A tryptophan on a β-strand of the bacterial ribosomal silencing factor RsfS marked this site, flanked by acidic residues and a helical stretch rich in aromatics and leucines. The binder was an antibody Fv.

Target sequence: MEGAILARRIVDLLADRQAEDILLLDIGKVTLFADYFVIASAETTRQMRALCDALDSELAKDGITPYGREGEPDSGWILLDLGDVIVHIFAPDERNFYDLEGLYRAATPVVRIQ

Starting design: VH: EVQLQQSGAELVRPGASVKLSCTASGFTLTDYYMHWVKQRPEQGLEWIGRIYPSNGNTEYDPSFQGKATITADTSSNTAYLELSSLTSEDTAVYYCTRANVQLGLAADYWGQGTSVTVSS VL: DIQMTQSPASLSASVGETVTITCRASGNISFNRAWYQQKQGKSPQLLVYNTNYLADGVPSRFSGSGSGTQYSLKINSLQPEDFGSYYCQHTGFKPPFTFGGGTKLEVK

Predicted structure:
């Protein structure tokens, strides 16, 4: 599955599961390790866990095995490495603290869903 | 040319504090995470902590909580490491590094190091 | 917190030999695996980022590989300038960004 198609599917899944402030960034001209970031907020640890479980289930159906995963829902930041696409799910306070959007300000926003 | 220029060697007494500087040229400090790394004589590298100068947020290895304070002055493009309550265990070379977003936040440039010697 | 276990701690080899240095993470990590070289009296220098990408100016005799919790640095056909110390690091977004214990590569 091409990275752009995978990234948009993840955006749709997160939106369907009511993740907040979903941002798709094209980072391909900023870095070599991936083509896209998908960044979203989950208001509670329970919601973050539910989003992660939904992602795991949908990726398994497509036969997609993640390259890696960092963090736990109660840490406020989950990173899922899908190769061309890196998914970041944050608690709101952690999203502001780390400010990946600012760090990658040279990247191109593709989709924003509030 | 990207460079990280660190302050000069320090000889200090136990119990004192020291503040080391790391001045960046060739890039804007607020665009990067900046890290500090400790290396005791004949020993390996220890990550101390980092700062994101754009917002001033810091994180530290638990073993450096209360020992190290990292700050930045964006107007002078300079990061600082302050070490408090110095002991002989703080005798080391201290490096500042830049984490490069294009390289997966690996440390692509290192300062020349600042030697701190704590002598009784 | 992620701990990095690097082996071997020291290694003797001759010019022209091929060596491999290994690093193992105590937990899940992603693309954020780096290797550094440090020559005596000098600052460390980046060799490999994101597991297998060479930093600018690094000779092609260096290569990185790995997945899951284990990754390696391989040096084909050692040159005299390759002797020194090597460190792995977990890099990226989530701290701590710990280093392996290091490997001192010495001429036999």
């Amino acid at each position: 599955m091409e990275g752009a198609i995978l990234a948009r599917r993840i955006v749709d899944l997160l939106a369907d599961r009511q993740a907040e402030d979903i941002l798709l960034l094209d980072i391909g001209k900023v870095t070599l390790f991936a083509d896209y970031f998908v960044i979203a907020s989950a208001e509670t640890t329970r919601q973050m866990r539910a989003l992660c479980d939904a992602l795991d289930s949908e990726l398994a159906k497509d036969g997609i095995t993640p390259y890696g995963r960092e963090g736990e829902p109660d840490s406020g930041w989950i990173l899922l490495d899908l190769g061309d696409v890196i998914v970041h799910i944050f608690a709101p306070d952690e999203r502001n603290f780390y400010d990946l959007e600012g760090l990658y300000r040279a990247a191109t926003p593709v989709v924003r869903i509030q | 040319e990207v460079q990280l220029q660190q302050s000069g060697a320090e000889l200090v007494r136990p119990g004192a504090s020291v503040k080391l500087s790391c001045t960046a040229s060739g890039f804007t400090l607020t665009d990067y995470y900046m890290h500090w790394v400790k290396q005791r004589p004949e020993q390996g590298l220890e990550w101390i902590g980092r700062i994101y100068p754009s917002n001033g947020n810091t994180e530290y290895d638990p073993s450096f909580q209360g020992k190290a304070t990292i700050t930045a002055d964006t107007s002078s493009n300079t990061a600082y490491l302050e070490l408090s309550s110095l002991t002989s265990e703080d005798t080391a070379v201290y490096y500042c590094t830049r984490a490069n977003v294009q390289l997966g936040l690996a440390a692509d440039y290192w300062g020349q190091g600042t030697s701190v010697t704590v002598s009784s | 917190d992620i701990q990095m276990t690097q082996s071997p701690a020291s290694l003797s080899a001759s010019v022209g030999e091929t060596v491999t240095i290994t690093c193992r993470a105590s937990g899940n990590i992603s693309f954020n695996r780096a290797w550094y070289q440090q020559k005596q009296g000098k600052s460390p220098q980046l060799l490999v980022y994101n597991t297998n990408y060479l930093a600018d100016g690094v000779p092609s005799r260096f290569s990185g590989s790995g997945s899951g919790t284990q990754y390696s640095l391989k040096i084909n056909s050692l040159q005299p300038e390759d002797f020194g110390s090597y460190y792995c690091q977990h890099t990226g977004f989530k701290p701590p960004f710990t280093f392996g214990g290091g490997t001192k590569l010495e001429v036999k």

All structures and outcomes here were computed by comparing predicted complexes, and none was measured. Antibody residues carry HC (heavy chain) or LC (light chain) and are numbered sequentially along each chain; unlabelled residues belong to RsfS.

## Design 1: HC 31, HC 33 and LC 95

The first design combined HC D31N, HC Y33N and LC P95L. HC Asp31 had formed a salt bridge with Arg105, HC Tyr33 had hydrogen-bonded to the Tyr98 backbone while resting on Leu103, and LC Pro95 had grazed Tyr98.

The variant was dropped, being predicted to bind far worse. It could not be placed reliably on the target. Losing the charge and the ring may have hurt, but the three substitutions could not be separated.

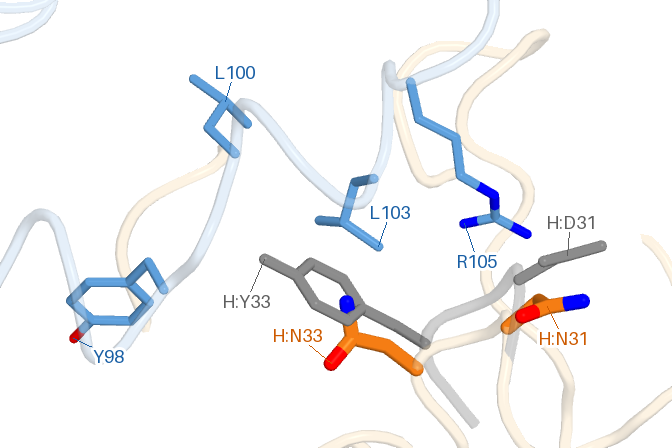
HC D31N and HC Y33N near Tyr98, Leu103 and Arg105, with old side chains gray, new ones orange and target residues blue. These views use one predicted model apiece and draw its polar contacts as dashes; the description keeps to bonds found in a majority of the models.

## Design 2: HC 52

HC Y52G removed a ring that lay against Asp99 and Leu103. The modelled complex stayed about as strong, and the start remained the working design. Glycine made no lasting contact and HC Arg50 left Tyr98, suggesting that this packing was dispensable.

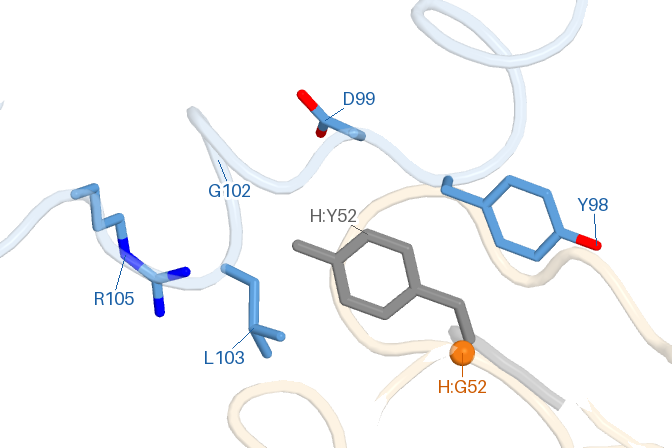
HC Y52G beside Asp99, Leu103 and Arg105.

## Design 3: LC 90

LC H90Y replaced a histidine that just reached Glu70. The variant was predicted to be neither stronger nor weaker than the working design and was set aside. Tyrosine hydrogen-bonded to Glu70, but HC Leu105 came off Leu103, perhaps cancelling any benefit.

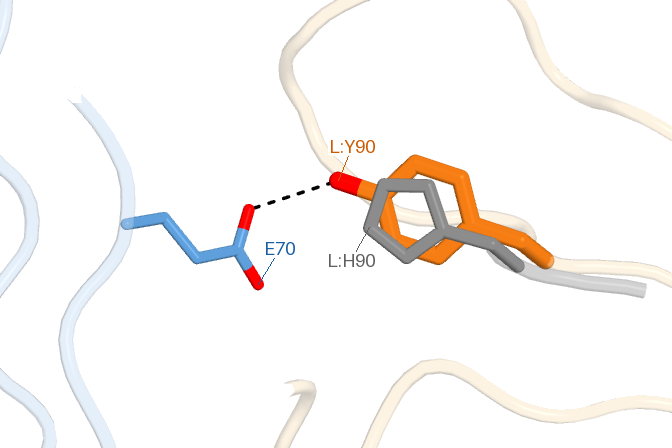
LC H90Y with Glu70.

## Design 4: HC 59, HC 101 and LC 32

HC E59F, HC V101A and LC N32S came together. HC Glu59 had touched Phe97 and hydrogen-bonded to Tyr98, HC Val101 had sat against Leu103 and Tyr104, and LC Asn32 had hydrogen-bonded to Glu70.

Modelling suggested little effect on recognition, and none was kept. Both hydrogen bonds disappeared, as did one from the HC Gln102 backbone to Thr31. New ones, from the HC Ala101 backbone to Tyr104 and from LC Ser30 to Glu70, may have compensated.

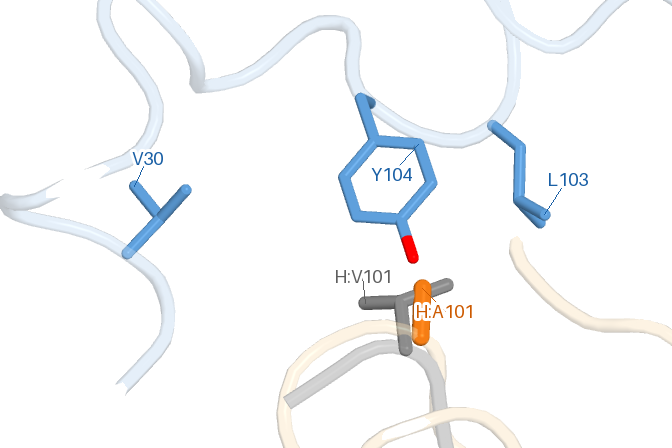
HC V101A among Val30, Leu103 and Tyr104.

## Design 5: HC 30

HC T30E put an acid where threonine had brushed Arg105. It left predicted affinity about the same and was not retained. The glutamate found no stable partner, so proximity to arginine was apparently not enough for a salt bridge. Elsewhere, LC Ser30 gained a hydrogen bond to Glu70.

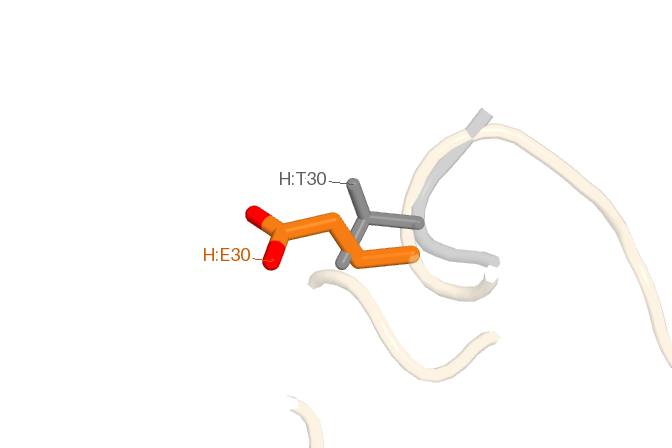
HC T30E, with no target residue near enough to draw.

## Design 6: HC 57, LC 93 and LC 95

This design carried HC N57D, LC F93Y and LC P95N. HC Asn57 had leaned on Phe97 and hydrogen-bonded to its backbone, and LC Pro95 had skimmed Tyr98. LC Phe93 had nestled among Phe37, Trp77, Leu79, His88, Leu100 and Tyr104.

Predicted binding was far worse, and the variant was discarded. No dependable binding geometry emerged, leaving the cause uncertain. One possibility was that aspartate could not replace asparagine as a hydrogen-bond donor.

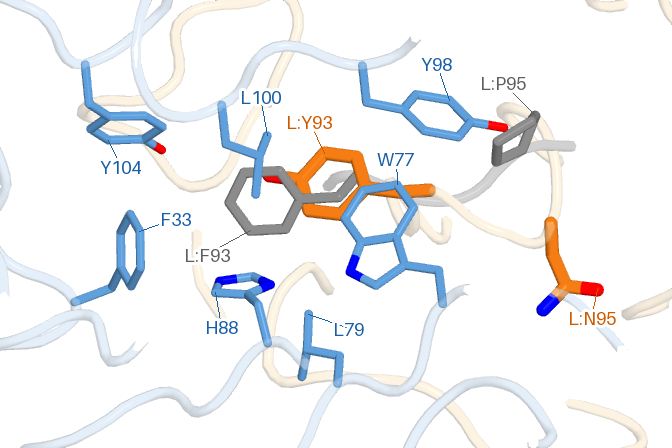
LC F93Y and LC P95N laid onto the earlier design's pose, near Trp77, Leu79, Tyr98 and Tyr104.

## Design 7: HC 101

HC V101P changed only the valine lying against Leu103 and Tyr104. Owing to this substitution, the modelled complex strengthened greatly, and the variant became the working design.

Proline kept that packing and added a backbone hydrogen bond to Tyr104, while HC Gln102 lost its bond to Thr31. Alanine had made the same exchange in design 4, alongside other substitutions, without a net gain. Proline's ring probably offered something more, stiffening the loop while preserving hydrophobic bulk.

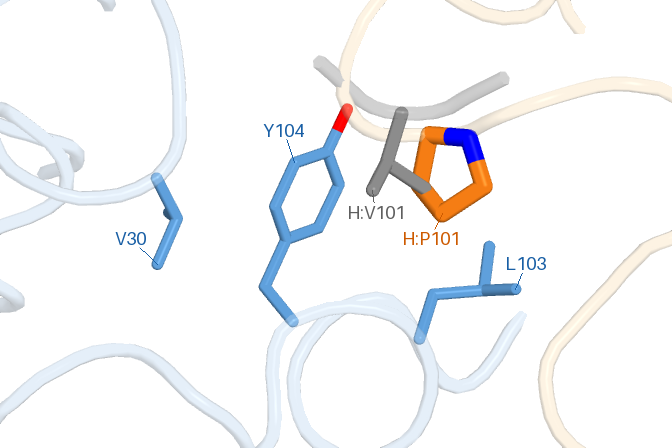
HC V101P with Val30, Leu103 and Tyr104.

## Design 8: HC 50, HC 52 and LC 93

Next came HC R50Y, HC Y52S and LC F93I. HC Arg50 had rested on Tyr98, and HC Tyr52 on Asp99 and Leu103. In the new working design, LC Phe93 had contacted Trp77 and Leu100.

The variant was computed to bind about equally well and was not adopted. Both HC positions lost most or all of their contact, whereas LC Ile93 met Glu70, Trp77 and Leu79 and hydrogen-bonded to Glu70 through its backbone. Gains on one chain may have balanced losses on the other.

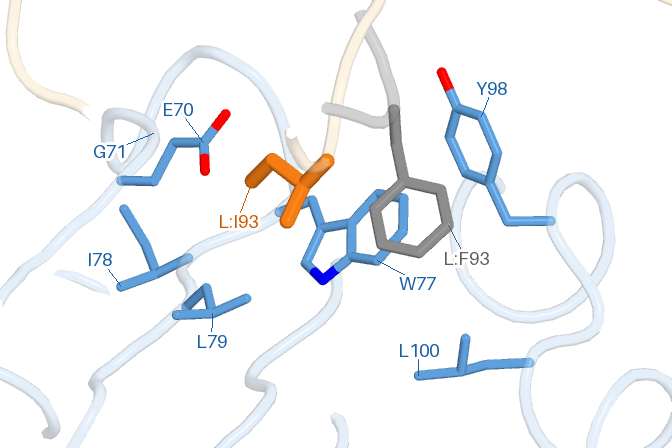
LC F93I near Glu70, Trp77, Leu79 and Leu100.

## Design 9: HC 101 and LC 93

HC P101F replaced the proline on Leu103 and Tyr104, and LC F93Y added a hydroxyl to the ring touching Trp77 and Leu100. The prediction was that the pair hindered recognition, so the working design stood.

The contacts did not explain this. HC Phe101 retained the packing and backbone bond, and LC Tyr93 added Leu79, His88 and a hydrogen bond to Tyr104. Loss of proline's rigidity was a plausible cause.

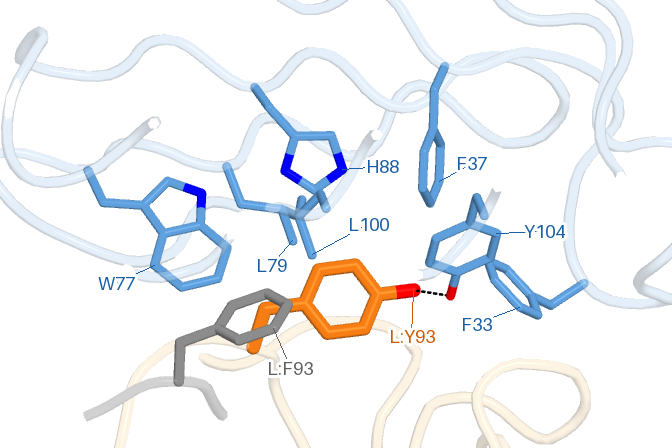
LC F93Y among Trp77, Leu79, His88, Leu100 and Tyr104.

## Design 10: HC 50, HC 105 and LC 53

HC R50S, HC L105F and LC Y53L were tried together. HC Arg50 had lain on Tyr98, HC Leu105 had grazed Leu103, and LC Tyr53 had touched Leu32 and hydrogen-bonded to its backbone.

The set compromised predicted affinity and was rejected. HC Phe105 reached Leu103 and Tyr104, but HC Ser50 lost Tyr98, and LC Leu53 kept only the packing. Those losses may have outweighed the added contacts.

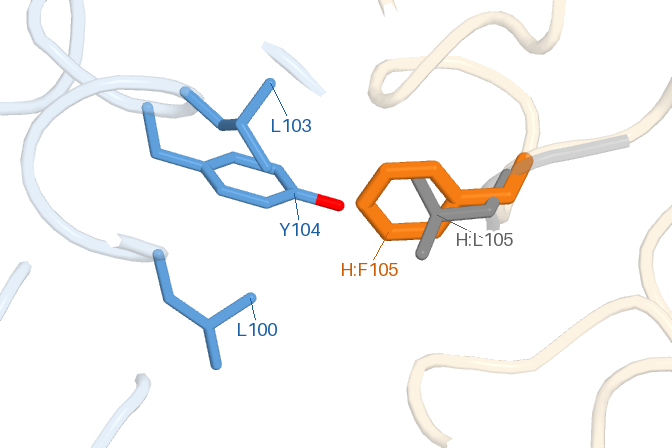
HC L105F beside Leu100, Leu103 and Tyr104.

## Design 11: HC 31, HC 54 and LC 29

The substitutions were HC D31R, HC S54E and LC I29V. HC Asp31 had paired with Arg105, which HC Ser54 only brushed, and LC Ile29 had lightly touched Gly68 and Glu70.

This variant was expected to bind far worse and was dropped. HC Arg31 now pressed a positive charge against Arg105. HC Glu54 formed its own salt bridge to Arg105 but sat near the negative Asp99. Repulsion at these positions was the likeliest explanation.

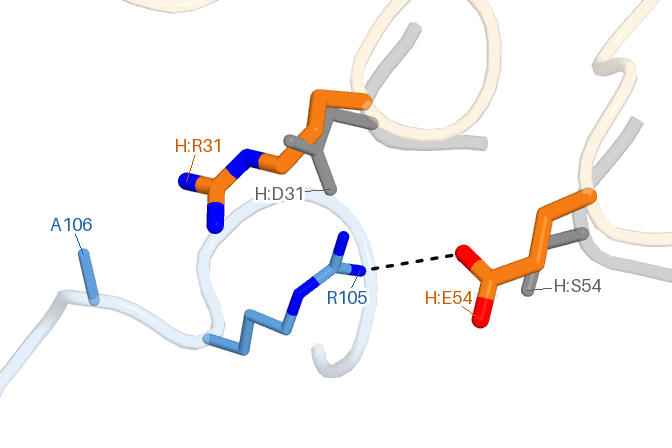
HC D31R and HC S54E with Arg105 and Ala106.

## Design 12: HC 58 and LC 31

HC T58Y enlarged a residue at the edge of Phe97, and LC F31Q removed a ring from Phe33 and Ile86. The computed complex held about as before, and neither was carried forward.

HC Tyr58 remained peripheral. LC Gln31 instead lay against Tyr67, with a hydrogen bond from its backbone to Asp81, apparently an even trade.

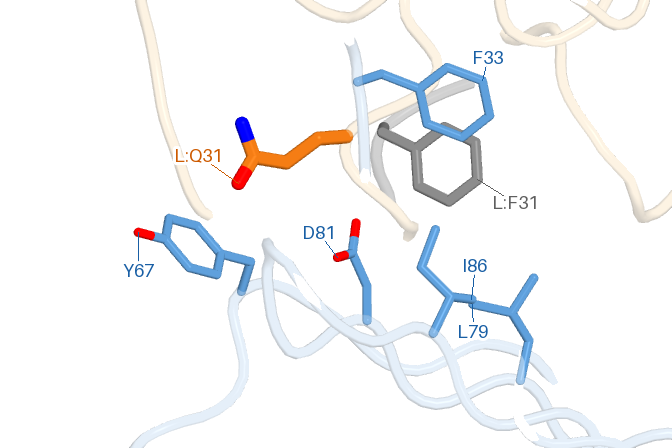
LC F31Q near Phe33, Tyr67, Asp81 and Ile86.

## Design 13: LC 30 and LC 93

LC S30T was paired with LC F93Y. LC Ser30 had touched Asp81 and hydrogen-bonded through its backbone to Glu70, while LC Phe93 had contacted Trp77 and Leu100. The variant was the stronger predicted binder and became the working design.

LC Thr30 spread across Gly68, Arg69, Glu70, Leu79 and Asp81 and added a side-chain hydrogen bond to Glu70. LC Tyr93 touched Glu70, Gly71, Trp77 and Leu79 and bonded to the Trp77 backbone. Since this tyrosine had also appeared in designs 6 and 9, threonine's extra packing was an attractive explanation, but neither substitution was tested alone.

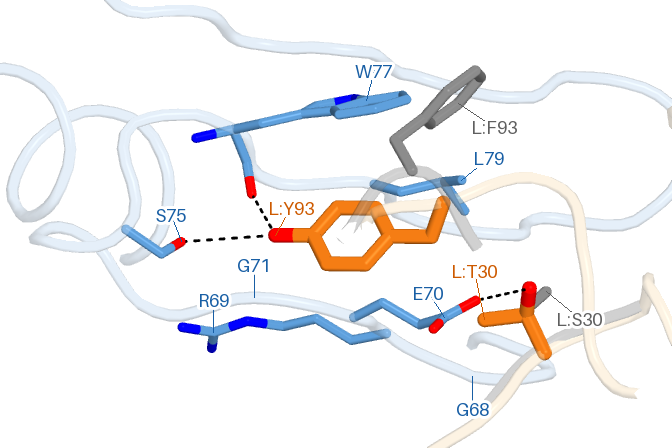
LC S30T and LC F93Y with Gly68, Arg69, Glu70, Trp77 and Leu79.

## Design 14: HC 104, LC 31 and LC 94

HC G104A, LC F31R and LC K94I were combined. HC Gly104 had skimmed Phe33, and LC Phe31 had contacted Phe33, Asp81 and Ile86. LC Lys94 had lain against Trp77 and Tyr98 and hydrogen-bonded to the Ser75 backbone.

Modelling indicated enhanced recognition, and all three were kept. LC Arg31 formed a salt bridge with Asp81, hydrogen-bonded to the Phe33 and Gly83 backbones and rested on Tyr67. HC Ala104 set its methyl against Phe33, and LC Ile94 met Glu70, Gly71 and Trp77. Charge pairing and nonpolar packing may both have contributed.

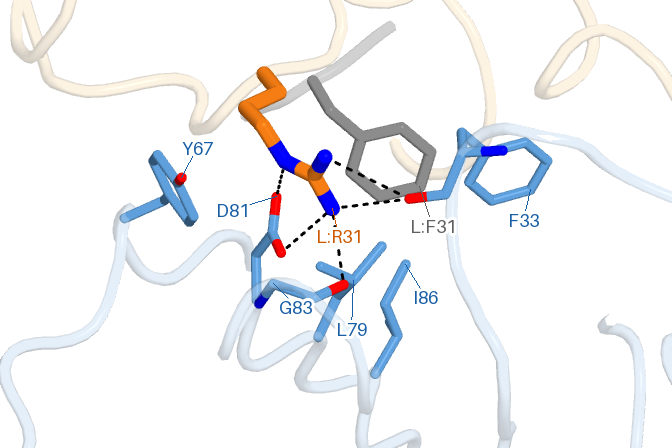
LC F31R among Phe33, Tyr67, Asp81 and Gly83.

## The resulting antibody

Design 14 was the best overall, with a confidently modelled interface and far better predicted binding than the start. It carried HC V101P, HC G104A, LC S30T, LC F31R, LC F93Y and LC K94I.

Final design: VH: EVQLQQSGAELVRPGASVKLSCTASGFTLTDYYMHWVKQRPEQGLEWIGRIYPSNGNTEYDPSFQGKATITADTSSNTAYLELSSLTSEDTAVYYCTRANPQLALAADYWGQGTSVTVSS VL: DIQMTQSPASLSASVGETVTITCRASGNITRNRAWYQQKQGKSPQLLVYNTNYLADGVPSRFSGSGSGTQYSLKINSLQPEDFGSYYCQHTGYIPPFTFGGGTKLEVK

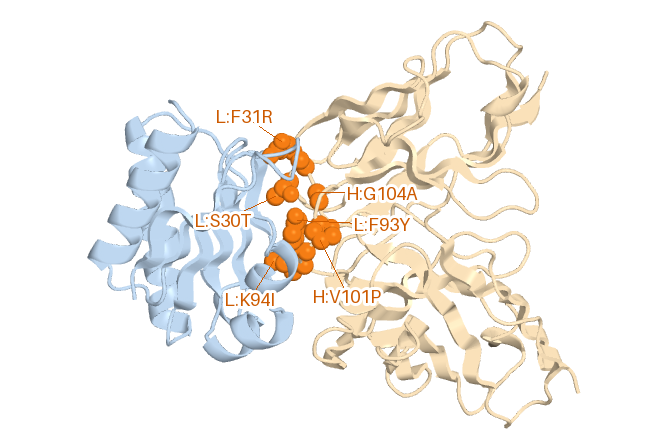
The final complex, with RsfS pale blue, the antibody pale orange and side chains that differ from the start as orange spheres.

## What the predictions favored

The clearest preference was for proline at HC 101, against Leu103 and Tyr104, the only gain traced to a single substitution. Around the acidic Glu70 and Asp81, the predictions favored a compact hydrogen-bonding threonine at LC 30 and a positive arginine at LC 31. The nonpolar surface suited tyrosine at LC 93 and isoleucine at LC 94 beside Trp77, and alanine at HC 104 against Phe33. These five were supported only in combinations.

Along the helical stretch, the best design retained an acid at HC 31 for Arg105, and HC Tyr33, HC Asn55 and HC Asn57 for hydrogen bonds to the Phe97 and Tyr98 backbones. HC 52 tolerated losing its ring, and an acid at HC 30 added nothing.

The predictions disfavored combinations that put like charges beside Arg105 and Asp99, removed side chains hydrogen-bonded to the target backbone, or replaced HC Pro101. LC Pro95 also merited caution: both designs that altered it lost a reliable pose, although each carried other substitutions.